Student: The target is the PTS sugar transporter subunit IIA from Listeria.

Target sequence: MRDLLIVTHGKFGEELIKSAAMIIGENESIHAISLMPEEGPTDLQQKIEQLIDQKPTLKDAIVMADLLGGTPCNVLLRMMDDHPNWAVYSGVNLPMILSFVNQQFLESEEDRIMADGKEGIVDIRVLKTSLLMDEDE

Starting binder sequence: MSKELKEIVFNEIEEILKRVAAKSKKPYYKHVRVVVEFEDKEIIVHPYSLSPDLSKKLREEFERKVRELFKKYNINKELEVHFVQ

Here is the predicted structure of the unmutated complex.
Amino acid sequence: MRDLLIVTHGKFGEELIKSAAMIIGENESIHAISLMPEEGPTDLQQKIEQLIDQKPTLKDAIVMADLLGGTPCNVLLRMMDDHPNWAVYSGVNLPMILSFVNQQFLESEEDRIMADGKEGIVDIRVLKTSLLMDEDE
Amino acid sequence: MSKELKEIVFNEIEEILKRVAAKSKKPYYKHVRVVVEFEDKEIIVHPYSLSPDLSKKLREEFERKVRELFKKYNINKELEVHFVQ
């Protein structure tokens, strides 16, 4: 059973965890590391390594970054050479975190995280129009 | 519970929510999601994407149908359903 590590600019990841807890309660398997304004890539990598030293289960984690091409994602990309069992995603959102929780309990080999994250993003205007058409069926 | 049974139960709970949500006539009734926690003595269900909009009647229908599902598969665990506010 893998833990989740969220790595973001600022405390965005910490706040995502708090929001998820409002829906499903606290989950001790979900961790966040923040890149603070005064920090660079080396500072971030050291913080991640220190957390892994404290929690060796994170050697095989699911990892989510906030922005493809941002410093958190780029640091994780370099660290993947030393963590071949990491599954790494960018563009973290709340549906992805909730998908992780389901994966924990299903013990499923299917990885639905990316699909659930994408499917959780919907243009509500389009959805509303589509619903009106479905009422005629 | 086996891995296979958990997957069956998860998928059926999600389908139950979709059918119940269809009665609400909300724009996103086909896009509802659940989180299901399979614990040793209980199964905890979090219907989260439509929870605030479900009437008391629809919430009770959802719970009743999930309990019927437990009987169908001889699941001897407590059910907790947490509708998000």

Tutor: Every structure and binding effect we discuss is computed, not measured.

Student: The first step is E37D. Glu37, on the binder's first strand, rests against the target's Phe105. What does shortening it do?

Tutor: It is predicted to diminish binding, and the variant cannot be placed reliably on the target. Aspartate keeps the charge with one carbon fewer, so reach may matter here. The starting design remains the current lead, and each step builds on the lead until another replaces it.

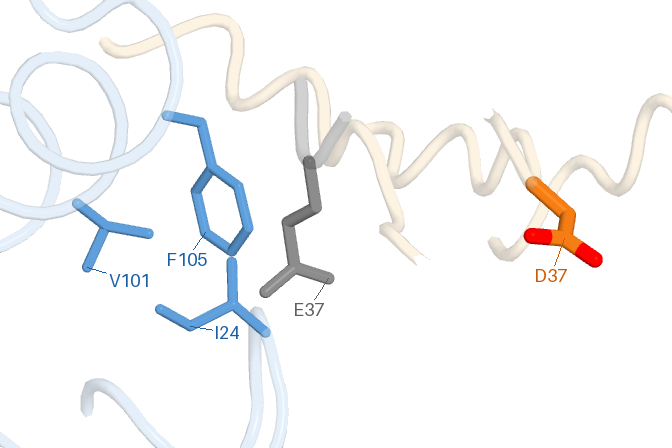
E37D, overlaid on the earlier pose near the target's Ile24, Val101 and Phe105, with the old side chain gray, the new one orange and target residues blue. Dashes in these pictures mark polar contacts in a single prediction; the text counts only contacts that most of the models share.

Student: Next is K6R/F10A, in the binder's first helix. Lys6 hydrogen-bonds to the backbone of the target's Phe105 and forms a salt bridge with its Glu107, while Phe10 lies against the target's Asn102 and Leu106.

Tutor: Predicted binding diminishes, with no dependable pose. Arginine preserves the charge, whereas alanine removes a whole ring, but this pair cannot tell us which substitution is responsible.

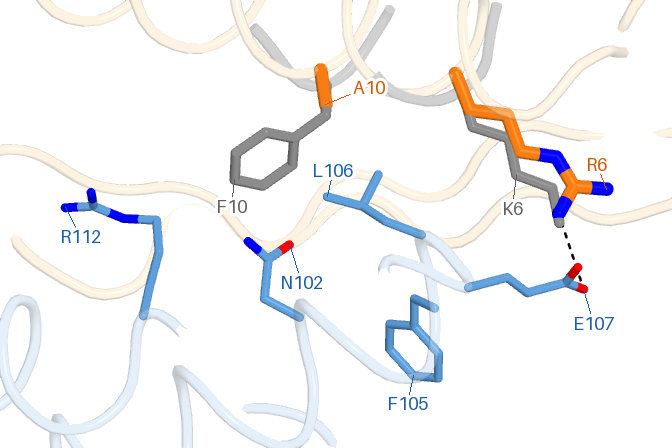
K6R/F10A beside the target's Asn102, Phe105, Leu106 and Glu107.

Student: What about P27F/Y28F, in a binder loop? Pro27 touches the target's Leu127, Lys128 and Leu131, and Tyr28 touches that same Leu127.

Tutor: Together they are predicted to diminish binding, and the placement becomes uncertain. Phenylalanine suits leucine neighbours in principle, but losing proline's rigidity or tyrosine's hydroxyl could alter the loop.

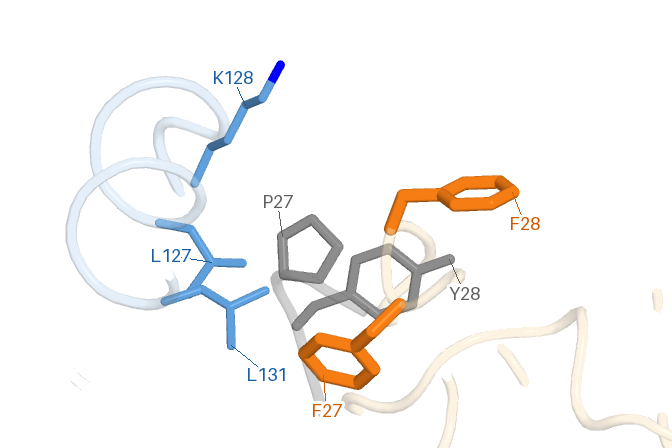
P27F/Y28F, overlaid on the earlier pose by the target's Leu127, Lys128 and Leu131.

Student: Now F10W/E37A. That enlarges the binder's ring against the target's Asn102 and Leu106, and trims the glutamate against the target's Phe105.

Tutor: The prediction is diminished binding, without a trustworthy complex. Tryptophan might be too bulky, or alanine too short, and the two effects cannot be separated.

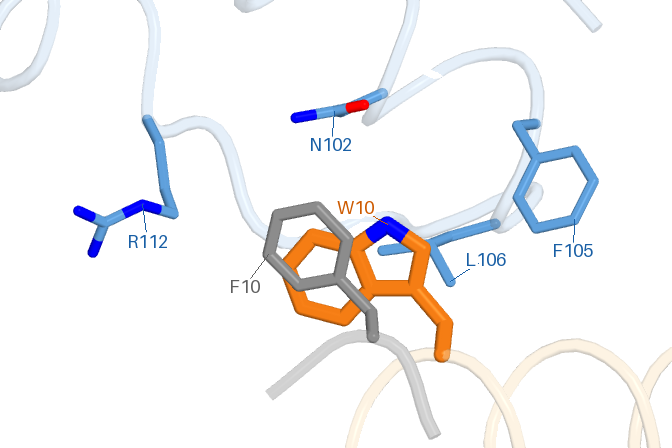
F10W near the target's Asn102, Phe105 and Leu106.

Student: And K6M alone, replacing the binder lysine that reaches the target's Glu107 and Phe105 backbone?

Tutor: This is predicted to diminish binding, and no clear pose emerges. Methionine is about as long as lysine but can neither form the salt bridge nor donate the hydrogen bond, so the charged tip probably matters.

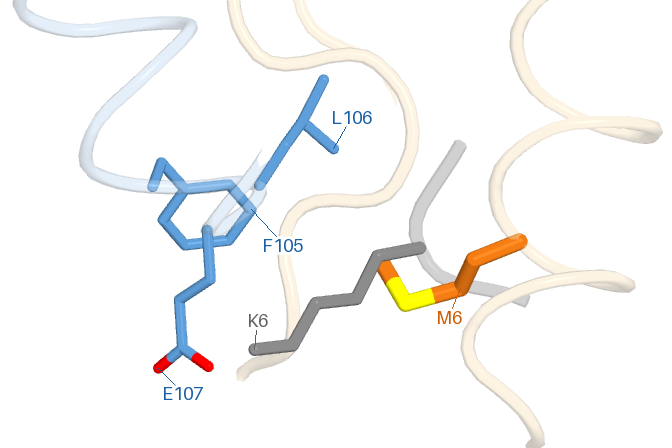
K6M beside the target's Phe105, Leu106 and Glu107.

Student: The next step is F10A/Y29F. The binder's Phe10 covers the target's Asn102 and Leu106, and its loop residue Tyr29 meets the target's Leu131.

Tutor: Binding is expected to diminish, with the pose unresolved. Losing the ring at position 10 looks more drastic than losing a hydroxyl at 29, though that is only a suspicion while they change together.

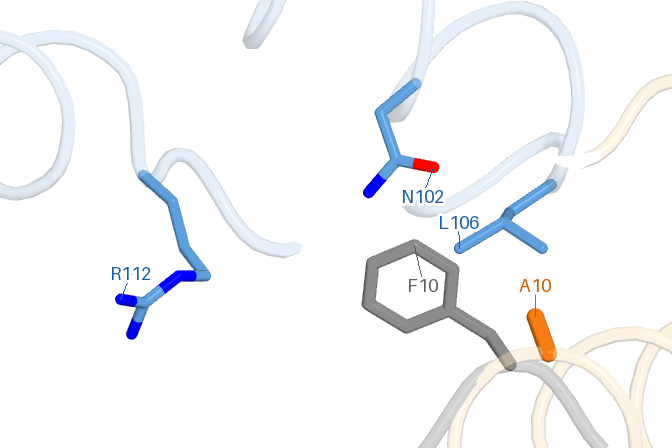
F10A near the target's Asn102, Leu106 and Arg112.

Student: What does E14L do? Glu14, in the binder's first helix, has no consistent contact with the target.

Tutor: It is predicted to diminish binding, leaving no reliable placement. The contacts don't explain this. The target's Arg112 is nearby, so a negative charge may help even without a steady pairing.

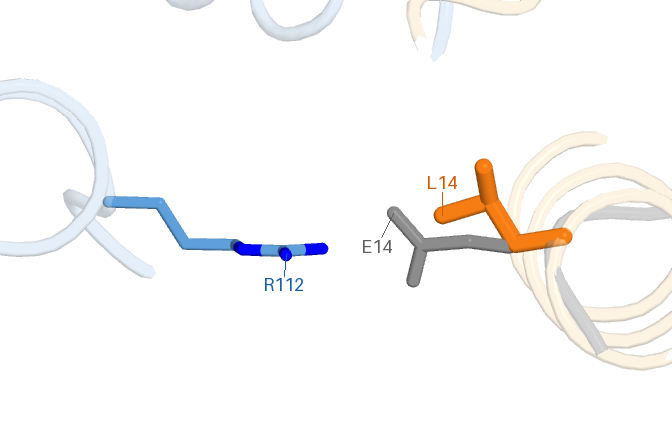
E14L, overlaid on the earlier pose near the target's Arg112.

Student: Then E37Y puts a ring where the binder's glutamate touches the target's Phe105.

Tutor: That also diminishes predicted binding, and the arrangement is uncertain. Two rings can stack, but perhaps there is no room for that here. Neither the shorter aspartate nor the bulkier tyrosine seems to suit this position.

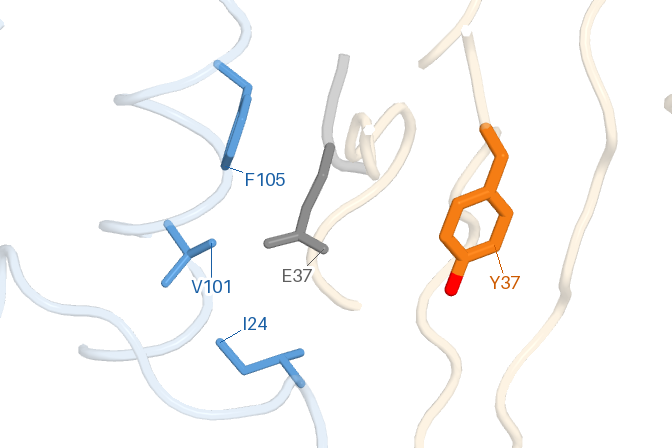
E37Y, overlaid on the earlier pose by the target's Ile24, Val101 and Phe105.

Student: How about D53Y? Asp53 sits in a binder loop and makes no lasting contact with the target.

Tutor: D53Y is predicted to boost binding and becomes the current lead. Tyr53 settles against the target's Leu131, plausibly covering a greasy surface that aspartate could not. Elsewhere, the binder's Glu14 gains a salt bridge with the target's Arg112, while binder residues Lys3 and Pro27 lose touch with the target's Ser108 and Leu131, respectively. The benefit may therefore extend beyond the new ring.

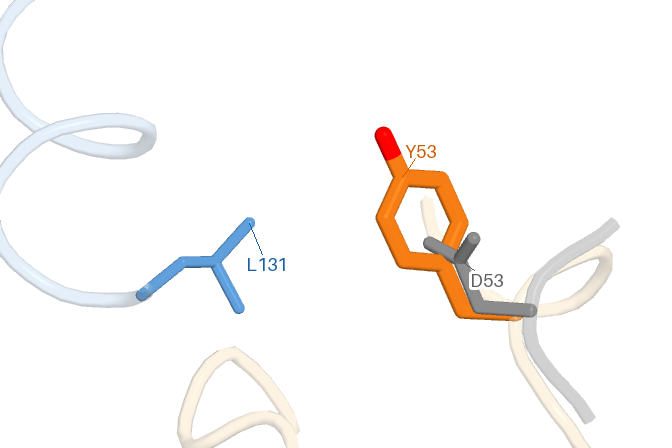
D53Y at the target's Leu131, with the old binder overlaid on the new pose.

Student: Next, R33M. Arg33, on the binder's first strand, lies along the target's Glu119 and forms a salt bridge with it.

Tutor: The substitution is predicted to diminish binding, and the pose is no longer dependable. Methionine offers a long side chain with no charge to answer the glutamate, which suggests that the charge pairing helps hold this strand in place.

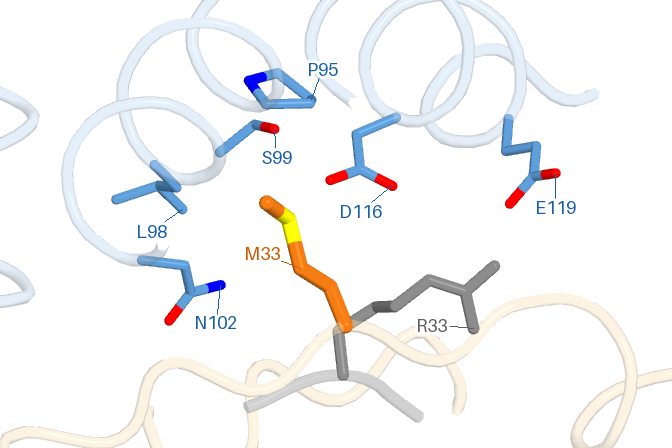
R33M among the target's Leu98, Asn102, Asp116 and Glu119.

Student: Now F10A by itself, removing the binder's ring from the target's Asn102 and Leu106.

Tutor: It is predicted to diminish binding greatly, with no credible placement. This isolates position 10, where alanine probably leaves the target's Leu106 uncovered. F10A could account for the earlier pairs containing it, though that doesn't show its partners were harmless.

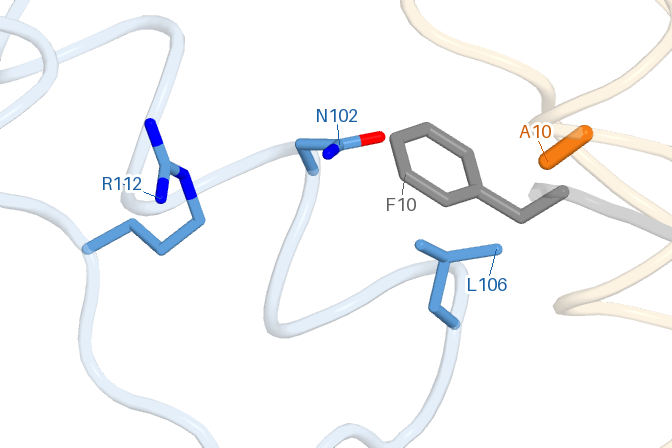
F10A beside the target's Asn102, Leu106 and Arg112.

Student: What about E37Q? The binder's Glu37 still rests on the target's Phe105.

Tutor: Here the prediction is a boost in binding, so E37Q joins D53Y in the current lead. Gln37 keeps the contact with the target's Phe105 and adds a hydrogen bond to the backbone of its Ile24. Glutamine has glutamate's reach, but its amide can donate a hydrogen bond. That combination is missing from aspartate, alanine and tyrosine, which may explain the contrast, although those were tried before D53Y.

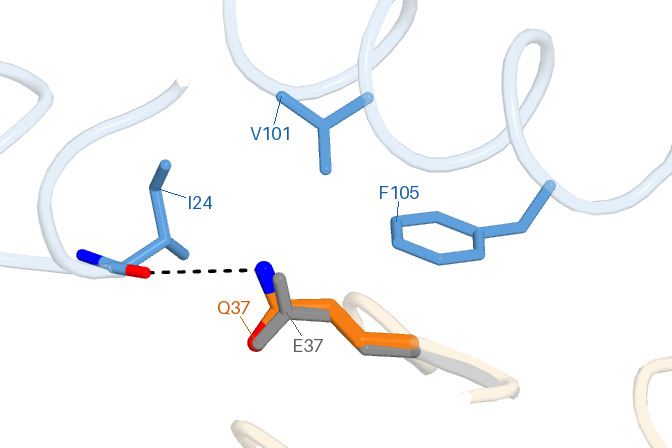
E37Q with the target's Ile24, Val101 and Phe105.

Student: The next step is S49T, at a binder loop serine with no regular target contact.

Tutor: Predicted binding diminishes. Thr49 makes no regular contact either, so the interface offers no explanation. The branched side chain might disturb the binder's own loop.

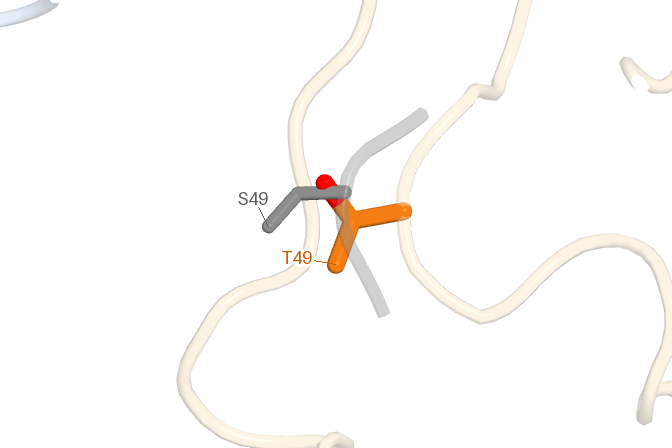
S49T, with no target residue close enough to be drawn.

Student: And K6Q/V35Q? In the current lead, the binder's Lys6 only grazes the target's Phe105 and Leu106. Val35, on the binder's first strand, nestles among the target's Ile24, Leu98, Val101 and Asn102.

Tutor: The pair is predicted to diminish binding sharply, and no reliable complex results. A polar amide in valine's mostly hydrophobic seat is a plausible cause, but position 6 loses its charge at the same time, so neither can be singled out.

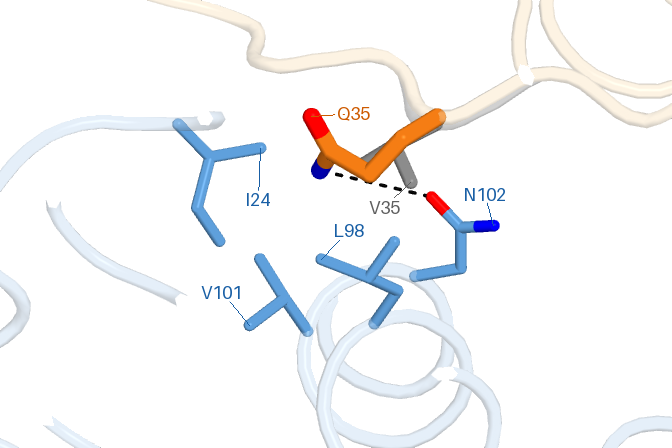
V35Q among the target's Ile24, Leu98, Val101 and Asn102.

Student: What does P27E do? The binder's Pro27 now touches the target's Ser130.

Tutor: It leaves predicted binding about the same and is not adopted. Glu27 has no persistent target contact, so proline's contact with the serine seems to contribute little.

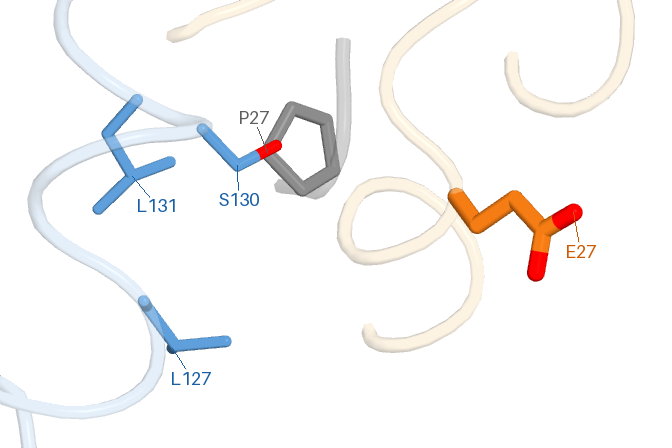
P27E near the target's Leu127, Ser130 and Leu131.

Student: Then F10M swaps the binder's ring against the target's Asn102 and Leu106 for a flexible hydrophobic chain.

Tutor: A large drop in binding is predicted. Met10 still touches both residues, but the binder's Val35 loses contact with the target's Ile24. Taken with alanine, this suggests that being hydrophobic isn't enough, and that phenylalanine's broad, rigid shape helps seat the binder.

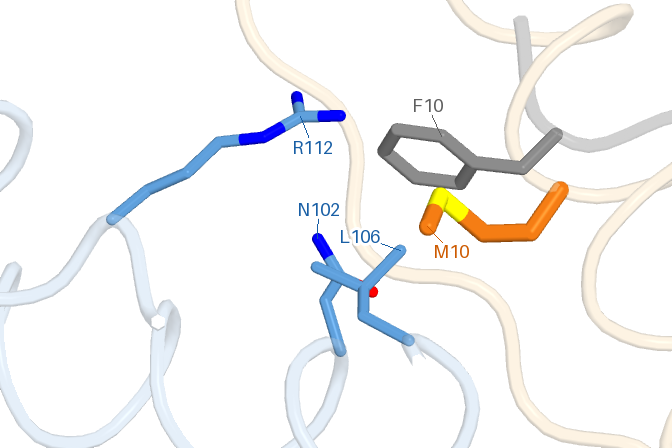
F10M beside the target's Asn102, Leu106 and Arg112.

Student: Next is P27E/F38E. The binder's Pro27 touches the target's Ser130, and Phe38, on the binder's first strand, lies against the target's Phe105.

Tutor: This is predicted to boost binding greatly, and both substitutions enter the current lead. Glu27 has no steady partner, while Glu38 still touches the target's Phe105. The binder's Phe10 and Val36 now reach that ring too, and its Lys6 regains the salt bridge with the target's Glu107.

Since P27E alone changed little, F38E probably drives the gain, though the two may cooperate. Removing the binder's bulky ring may let the target's Phe105 settle closer to the surrounding side chains.

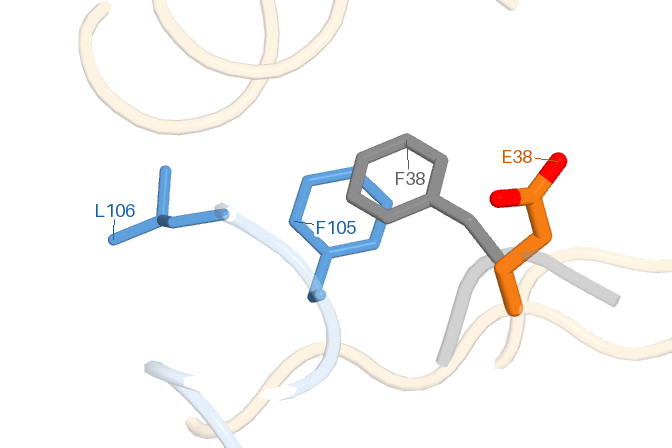
F38E next to the target's Phe105 and Leu106.

Student: How about K6H/E7R, in the binder's first helix? Lys6 touches the target's Phe105 and pairs with its Glu107, while Glu7 just brushes the target's Leu106.

Tutor: The pair is predicted to diminish binding. His6 keeps the contact with the target's Phe105 but loses the salt bridge, and Arg7 pairs with the target's Glu107 instead. A bridge from position 7 may be a poorer substitute, though either substitution could carry the cost.

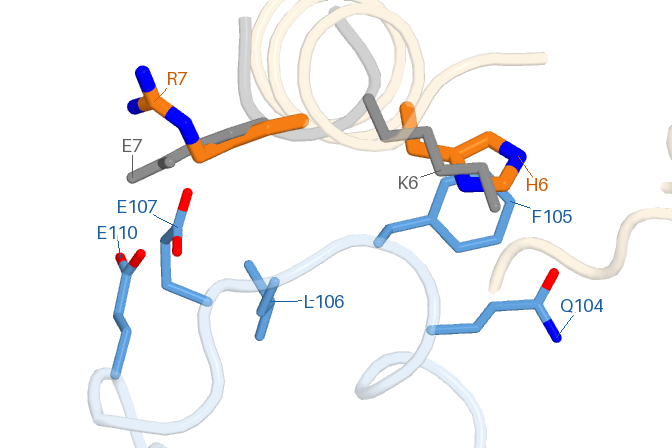
K6H/E7R near the target's Phe105, Leu106 and Glu107.

Student: And K25G? Lys25, in a binder loop, rests against the target's Met133.

Tutor: Predicted binding is essentially unchanged, and the current lead keeps its lysine. Gly25 makes no lasting contact, so this touch near the target's tail appears dispensable.

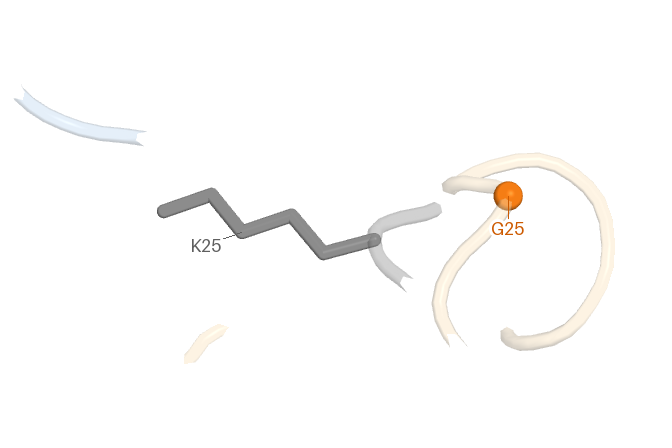
K25G, with the old binder overlaid on the new pose and no target residue close enough to be drawn.

Student: Which design comes out best overall?

Tutor: The one carrying P27E/E37Q/F38E/D53Y. It is predicted to bind far better than the starting design, and its modelled interface is confident.

Final binder sequence: MSKELKEIVFNEIEEILKRVAAKSKKEYYKHVRVVVQEEDKEIIVHPYSLSPYLSKKLREEFERKVRELFKKYNINKELEVHFVQ

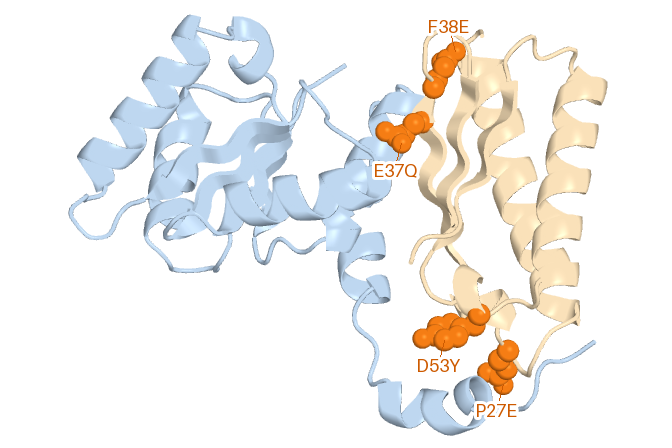
The whole final complex, with the target pale blue, the binder pale orange and side chains that differ from the start as orange spheres.

Student: So what does this target want from a binder?

Tutor: The predictions favor a strand laid against the target's helical surface, with the backbone of binder residues Val34 and Val36 hydrogen-bonded to the target's Asn102. The binder's Val35 supplies a small hydrophobic side chain against the target's Leu98 and Val101, and its Gln37 donates a hydrogen bond to the target's Ile24 backbone. Beside the strand, the binder's Phe10 covers the target's Asn102, Phe105 and Leu106, with glutamate apparently preferred to another ring at binder position 38. Farther off, the binder's Tyr53 covers the target's Leu131.

Around these, the predictions favor complementary charges: binder residues Lys6, Glu14 and Arg33 meet the target's Glu107, Arg112 and Glu119, respectively. Binder positions 25 and 27 look more tolerant.

They argue against replacing those three charges with hydrophobic side chains, giving up Phe10, or putting aspartate or tyrosine at binder position 37. A polar residue at 35 is suspect but was never tried alone, and even a position without target contacts, such as the binder's Ser49, may not be free to change.